Mutating a minibinder against a LytTR family protein

The binder covered a helix, a strand edge and nearby tyrosine-rich loops on a LytTR family transcriptional regulator DNA-binding domain-containing protein from Faecalicoccus pleomorphus. All structures and binding effects here were computed, so they are informed guesses rather than measurements.

Target: MRLYGHLRRYKKIVKKTYIIYYKDVYYVEFYDRHTYLYLKHKKYRTTYSLSYWKECLSFYDFGQSYKAFLVSYRHIADLTHDKKDILLTNGVSIPLSKKYKASFMKGYLHYLQCSQ

Starting binder: HLSEEEREVRAKADRFASLLNQLKTASPEEAKAIARELELVVNQLKAMNAEGKRQGYHIYNEPADADEEGPGEEQMTMEEQIAFGEETLRMLQ

Here is the predicted structure of the unmutated complex.
């Protein structure tokens, strides 16, 4: 492969660089072919898969609530509708599916015990 | 305002891109000098990325405005920049 052809594949356009602390992430969502990190008032599209984030956040108090959602236990305000929904402290509500409910609740209760 | 970490990452990312642009028109002698600088920047990015994972943060490069050679303005992540830089260095051998 020619070096110039390789270099043309790099499209460098950087407006701003952020440091996104895992503790500030409210949830991760896979939606419409992209993965997003949601903070309190902002979202960031990431090129990393949901599977990447599931592994990366595994030690940072996250749980999977649904096939397409990872949720930060730190930012949960309440479990609503008989624990079928997760209300976050920024007002967002995220579904907790039957498939993931047991493992999610185990992790969340452990989080609550350790953070008190 | 920007933290010191954000400024450092931005400086390295800008340097990385500058070196790749210089390679597009470099002579063989210029390319050797650029390759040495590129390797240093790639190693610095690797160290920063590894440190972020250890400390619980992600380095995110927001794309500039939707411009402008055409549609795809997908920003490379830090790890993708590192991999691209490593491939470039292999080609310069």

Each mutant was made from the best design so far, called the reference. Mutated positions always belong to the binder.

The first mutation was Q to M at position 81, where a helical glutamine hydrogen-bonded to target Y10. Per the model, binding moved upward, and this mutant became the reference. Methionine gave up the bond and lay against target I13, probably a good partner for a flexible, nonpolar side chain.

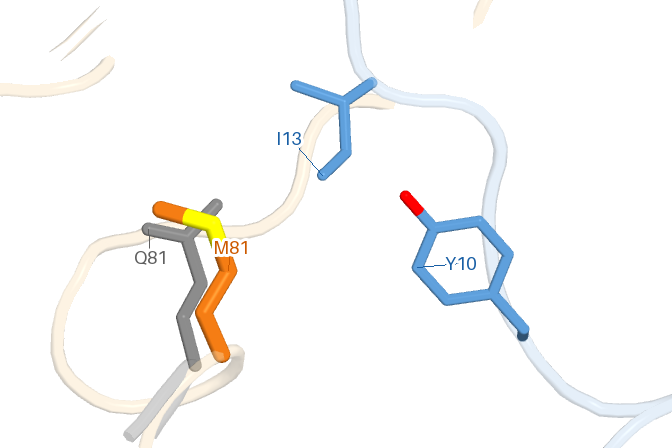
Q to M at position 81 beside target Y10 and I13, with the old side chain gray, the new one orange and target residues blue. Throughout, dashed lines are the polar contacts of just the one model drawn; the description keeps to bonds found in a majority of the models.

L to K at position 20 replaced a first-helix leucine resting on target L7 and Y10. The predicted affinity was about unchanged, and the reference stayed. Lysine left Y10 but still touched L7 and hydrogen-bonded to its backbone, perhaps an even trade.

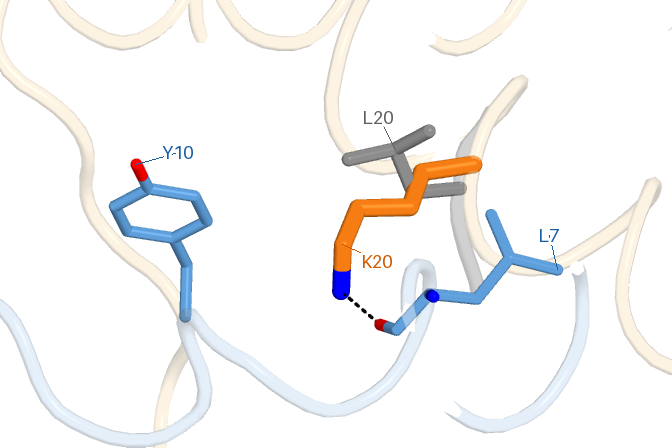
L to K at position 20, with target L7 and Y10.

T to N at position 77 came with E to K at 87. The loop threonine had grazed target T47, and the helical glutamate had touched target H6. There was reason to expect stronger binding, and both were kept. Asparagine hydrogen-bonded to target T47 and Y48, while lysine retained H6 but brought positive charge near target R9. The new bonds may have outweighed that repulsion, though neither mutation was tested alone.

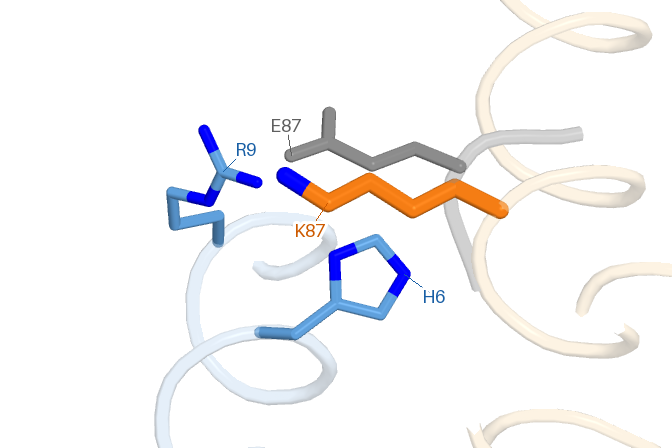
E to K at position 87, with target H6 and R9.

The next mutant combined H to I at position 58, E to I at 73 and E to A at 74. The strand histidine had touched target Y48 and W53. In the loop, E73 had formed a salt bridge with target R45, and E74 had hydrogen-bonded to target R45, T46 and T47. Modelled binding fell sharply. Isoleucine 58 kept the backbone pairing with target I20, but the loop replacements only brushed target K12, so lost polar anchoring was a plausible cause.

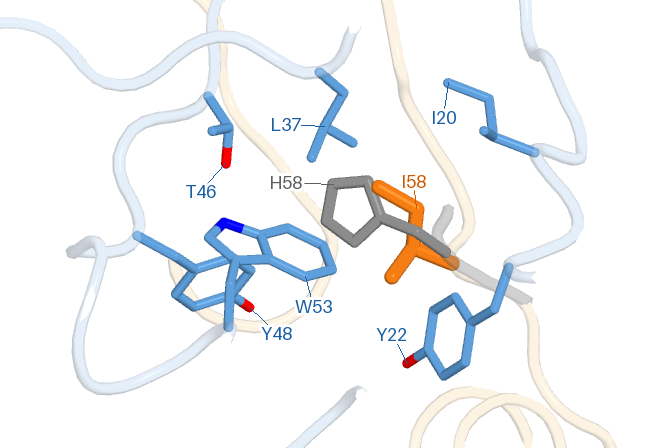
H to I at position 58, with target I20, Y22, Y48 and W53.

H to S at position 58 was paired with E to L at 79, in the third helix; both old residues touched target Y48. The prediction was a loss in affinity. Serine hydrogen-bonded to target Y22 and Y52, and leucine met Y48 and Y52. Serine may have filled this aromatic site poorly, but its effect was not isolated.

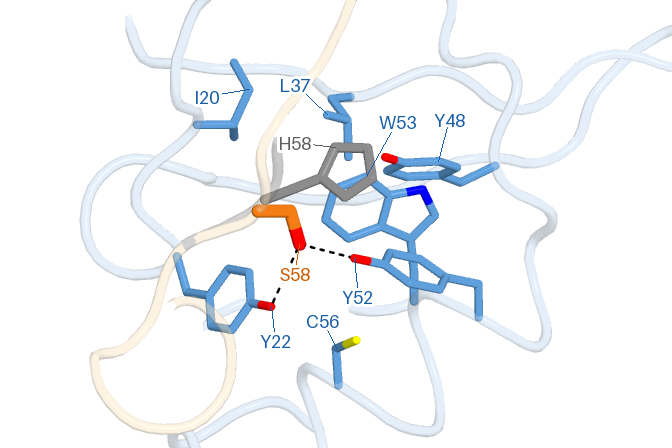
H to S at position 58, with target Y22, Y48, Y52 and W53.

E to A at position 6, Y to E at 60 and A to G at 64 came together. E6 had gripped target Y18 and I19, the strand tyrosine had nestled among target Y18, I20, Y44 and R45, and A64 had touched target K15. Much weaker binding was expected. The binder shifted: alanine met target T17, glutamate turned toward target T46 and T47, and glycine bonded to the R45 backbone. Removing the ring from its largely nonpolar seat likely contributed.

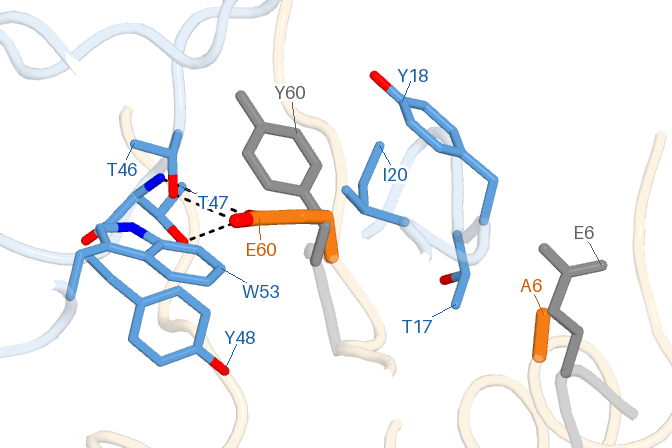
Y to E at position 60 and E to A at 6, with target T17, Y18, I20, T46 and T47.

Another mutant joined A to I at position 13, H to V at 58 and M to L at 76. The helical alanine had no steady partner, histidine sat against target Y48 and W53, and the loop methionine touched target Y10. Binding rose in the model, and all three were carried forward. Isoleucine skimmed target V14 and T17, valine added side-chain contact with target I20, and leucine added contact and a backbone hydrogen bond with target K12. Better nonpolar fit may explain their joint gain.

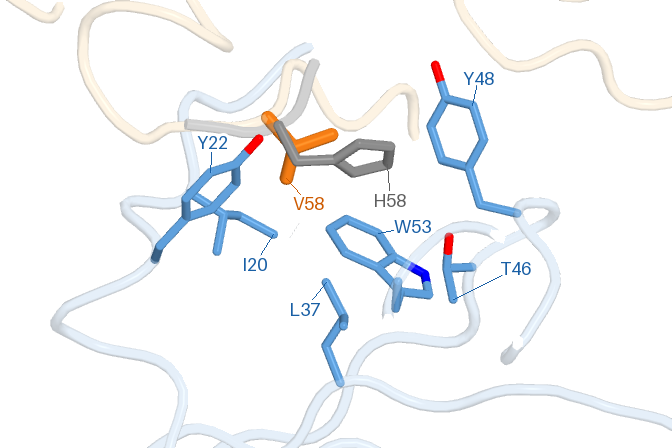
H to V at position 58, with target I20, Y48 and W53.

V to Y at position 58 accompanied L to F at 92. Valine had met target I20, Y48 and W53, and leucine had just reached target L3. Computed affinity hardly changed, so neither was kept. Tyrosine extended to target L37 and T46, and phenylalanine settled on L3. Binder Y60 lost target R45, however, possibly offsetting these additions.

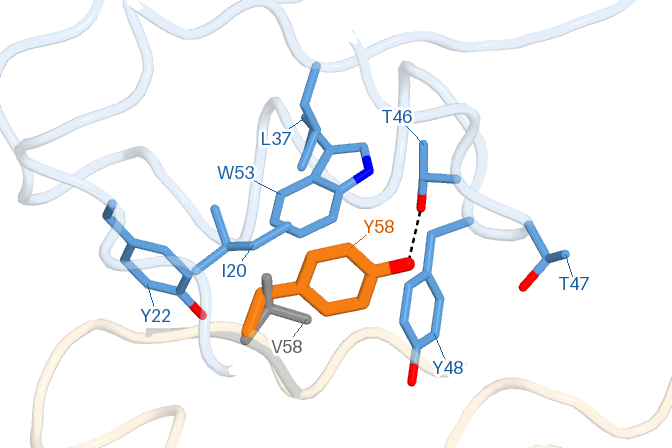
V to Y at position 58, with target I20, L37, T46, Y48 and W53.

A to T at position 64 and T to D at 88 altered a loop residue backbone-bonded to target I13 and a helical residue hydrogen-bonded to target H6. There were grounds to expect far weaker binding. Both bonds vanished, a likely cause, leaving threonine glancing off target K12 and aspartate off target L3 and H6.

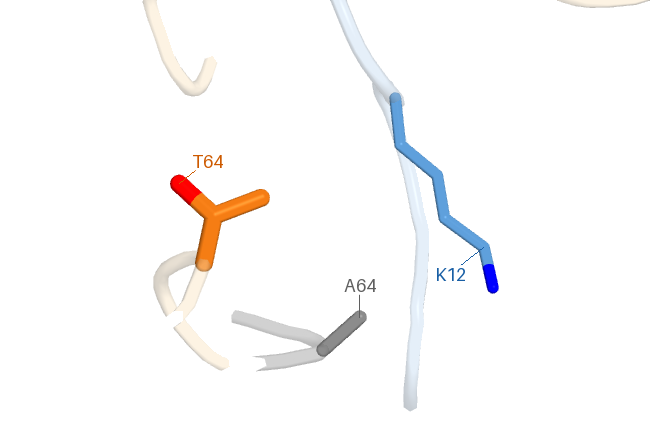
A to T at position 64 near target K12, with the old binder laid onto the new pose.

N to Y at position 61 came with F to Y at 84. The strand asparagine had hydrogen-bonded to target T17, and the helical phenylalanine had lain against target H6, R9 and Y10. Per the model, binding dropped steeply. Tyrosine 61 touched T17 without the bond, while tyrosine 84 left R9 and bonded to the backbone of H6 and Y10. Either site may have accommodated tyrosine poorly.

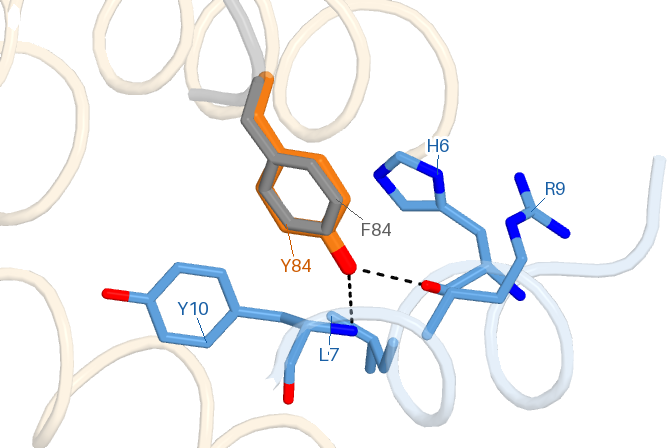
F to Y at position 84, with target H6, L7, R9 and Y10.

A to I at position 64 was combined with E to Q at 73. Alanine held target I13, while glutamate by now had no steady partner. Predicted affinity stayed about level, and the reference stood. Isoleucine preserved the I13 backbone bond and reached target K15, and glutamine grazed target K11 and R45. Bulk at 64 thus seemed tolerable when that bond survived.

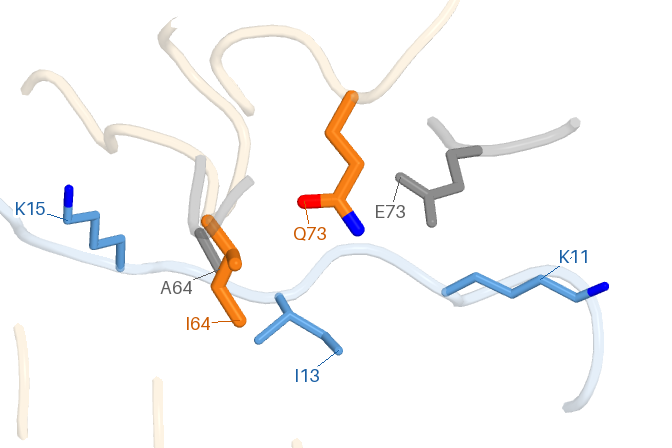
A to I at position 64 and E to Q at 73, with target K11, I13 and K15.

Y to T at position 60 and K to N at 87 replaced the ring among target Y18, I20, Y44 and R45 and the lysine on target H6. Binding was expected to be much weaker. Threonine kept the strand pairing but lost Y44 and R45, and asparagine scarcely reached H6. This again suggested a need for the ring, although neither substitution at 60 was made alone.

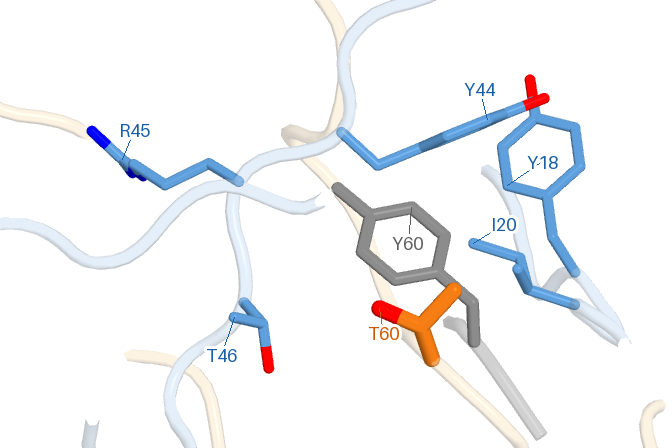
Y to T at position 60, with target Y18, I20, Y44 and R45.

R to I at position 54, L to V at 76 and N to L at 77 followed. The helical arginine's backbone had bonded to target Y60, leucine had touched target Y10 and K12, and asparagine had bonded to target T47. Modelled binding moved far downward. The binder could not be placed reliably, so no new contacts could explain the result.

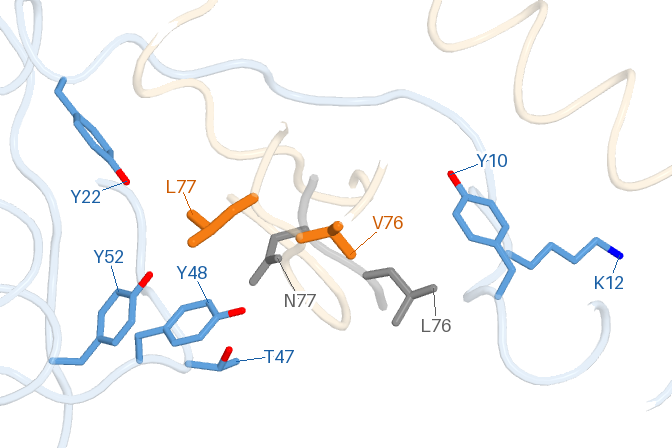
N to L at position 77 and L to V at 76, with target Y10, K12, T47 and Y48.

I to Q at position 59 changed a strand residue only lightly touching target T17 and Y18. The computed result was a loss in affinity. Glutamine met target I19, which did not explain the loss; isoleucine's preference for strands may have mattered.

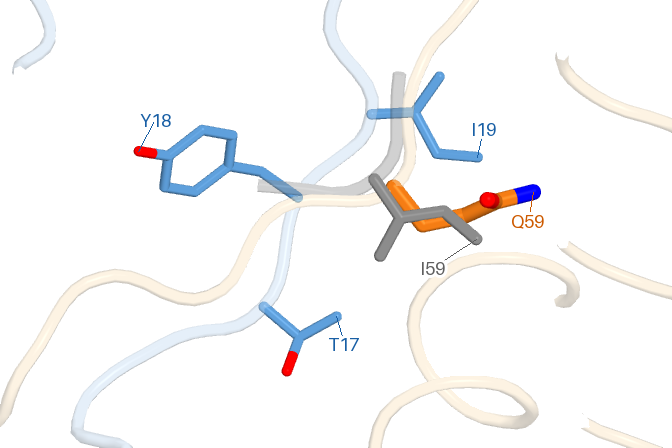
I to Q at position 59, with target T17, Y18 and I19.

R to P at position 10 removed a helical arginine that hydrogen-bonded to the backbone of target V14 and K15. Binding was expected to be neither stronger nor weaker, and the reference remained. Proline rested on target T17 and binder I13 settled on target V14, perhaps compensating.

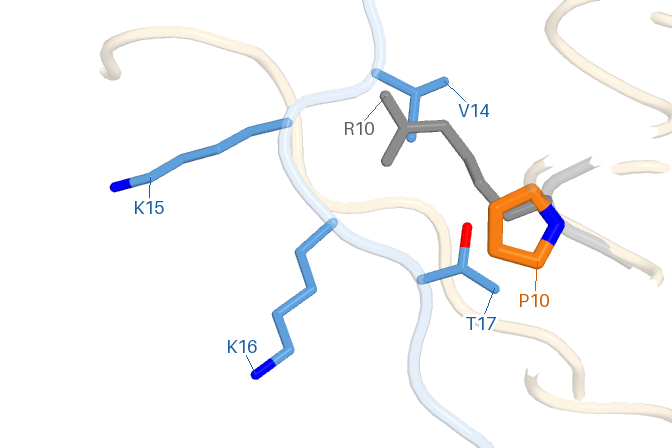
R to P at position 10, with target V14, K15, K16 and T17.

N to D at position 61 altered the asparagine touching target V14 and bonded to target T17. Per the model, binding declined. Aspartate kept the bond but lost V14. A charge may be unwelcome in this tight spot.

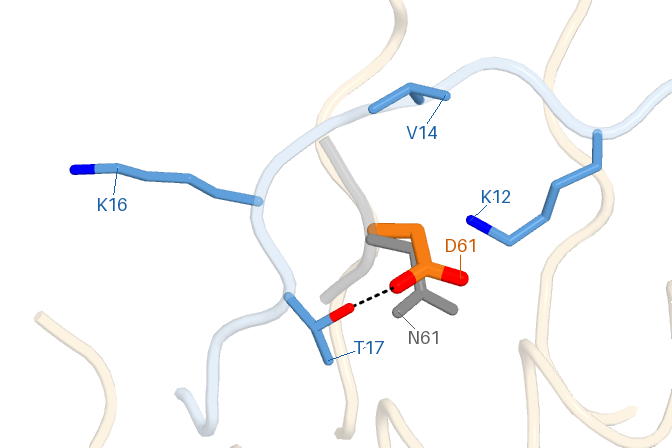
N to D at position 61, with target K12, V14, K16 and T17.

M to Q at position 91 replaced a helical methionine against target R2, L3 and H6. Predicted affinity was essentially unchanged, and the mutation was not kept. Glutamine retained only H6, suggesting that the other contacts contributed little.

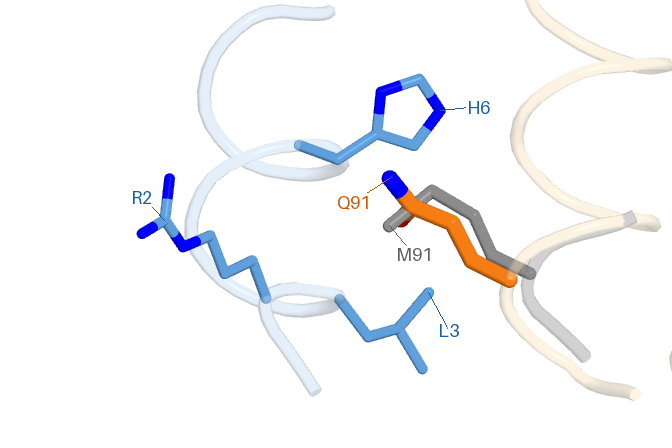
M to Q at position 91, with target R2, L3 and H6.

The best design overall carried I13, V58, L76, N77, M81 and K87. It had a confidently modelled interface and was predicted to bind far better than the start.

Final binder: HLSEEEREVRAKIDRFASLLNQLKTASPEEAKAIARELELVVNQLKAMNAEGKRQGYVIYNEPADADEEGPGEEQLNMEEMIAFGEKTLRMLQ

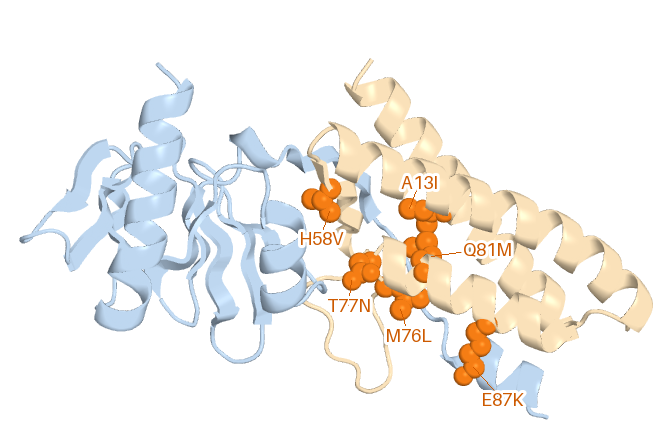
The final complex, with the target pale blue, the binder pale orange and side chains differing from the start as orange spheres.

For this target, the predictions favored a binder strand paired with the target's edge around Y18 and I20. On that strand they favored valine or tyrosine at 58, isoleucine at 59, tyrosine at 60 and neutral asparagine at 61. Around it they favored a backbone bond from 64 to target I13, leucine at 76, asparagine at 77 reaching target T47, and methionine at 81 near target K12 and I13. Against the target's helix, they favored keeping F84 and T88, while binder positions 10, 20 and 91 appeared more forgiving.

The predictions argued against glutamine at 59 and aspartate at 61. Less certainly, since these mutations came in groups, they argued against removing the ring at 60 or stripping hydrogen-bonding side chains from the binder's loop.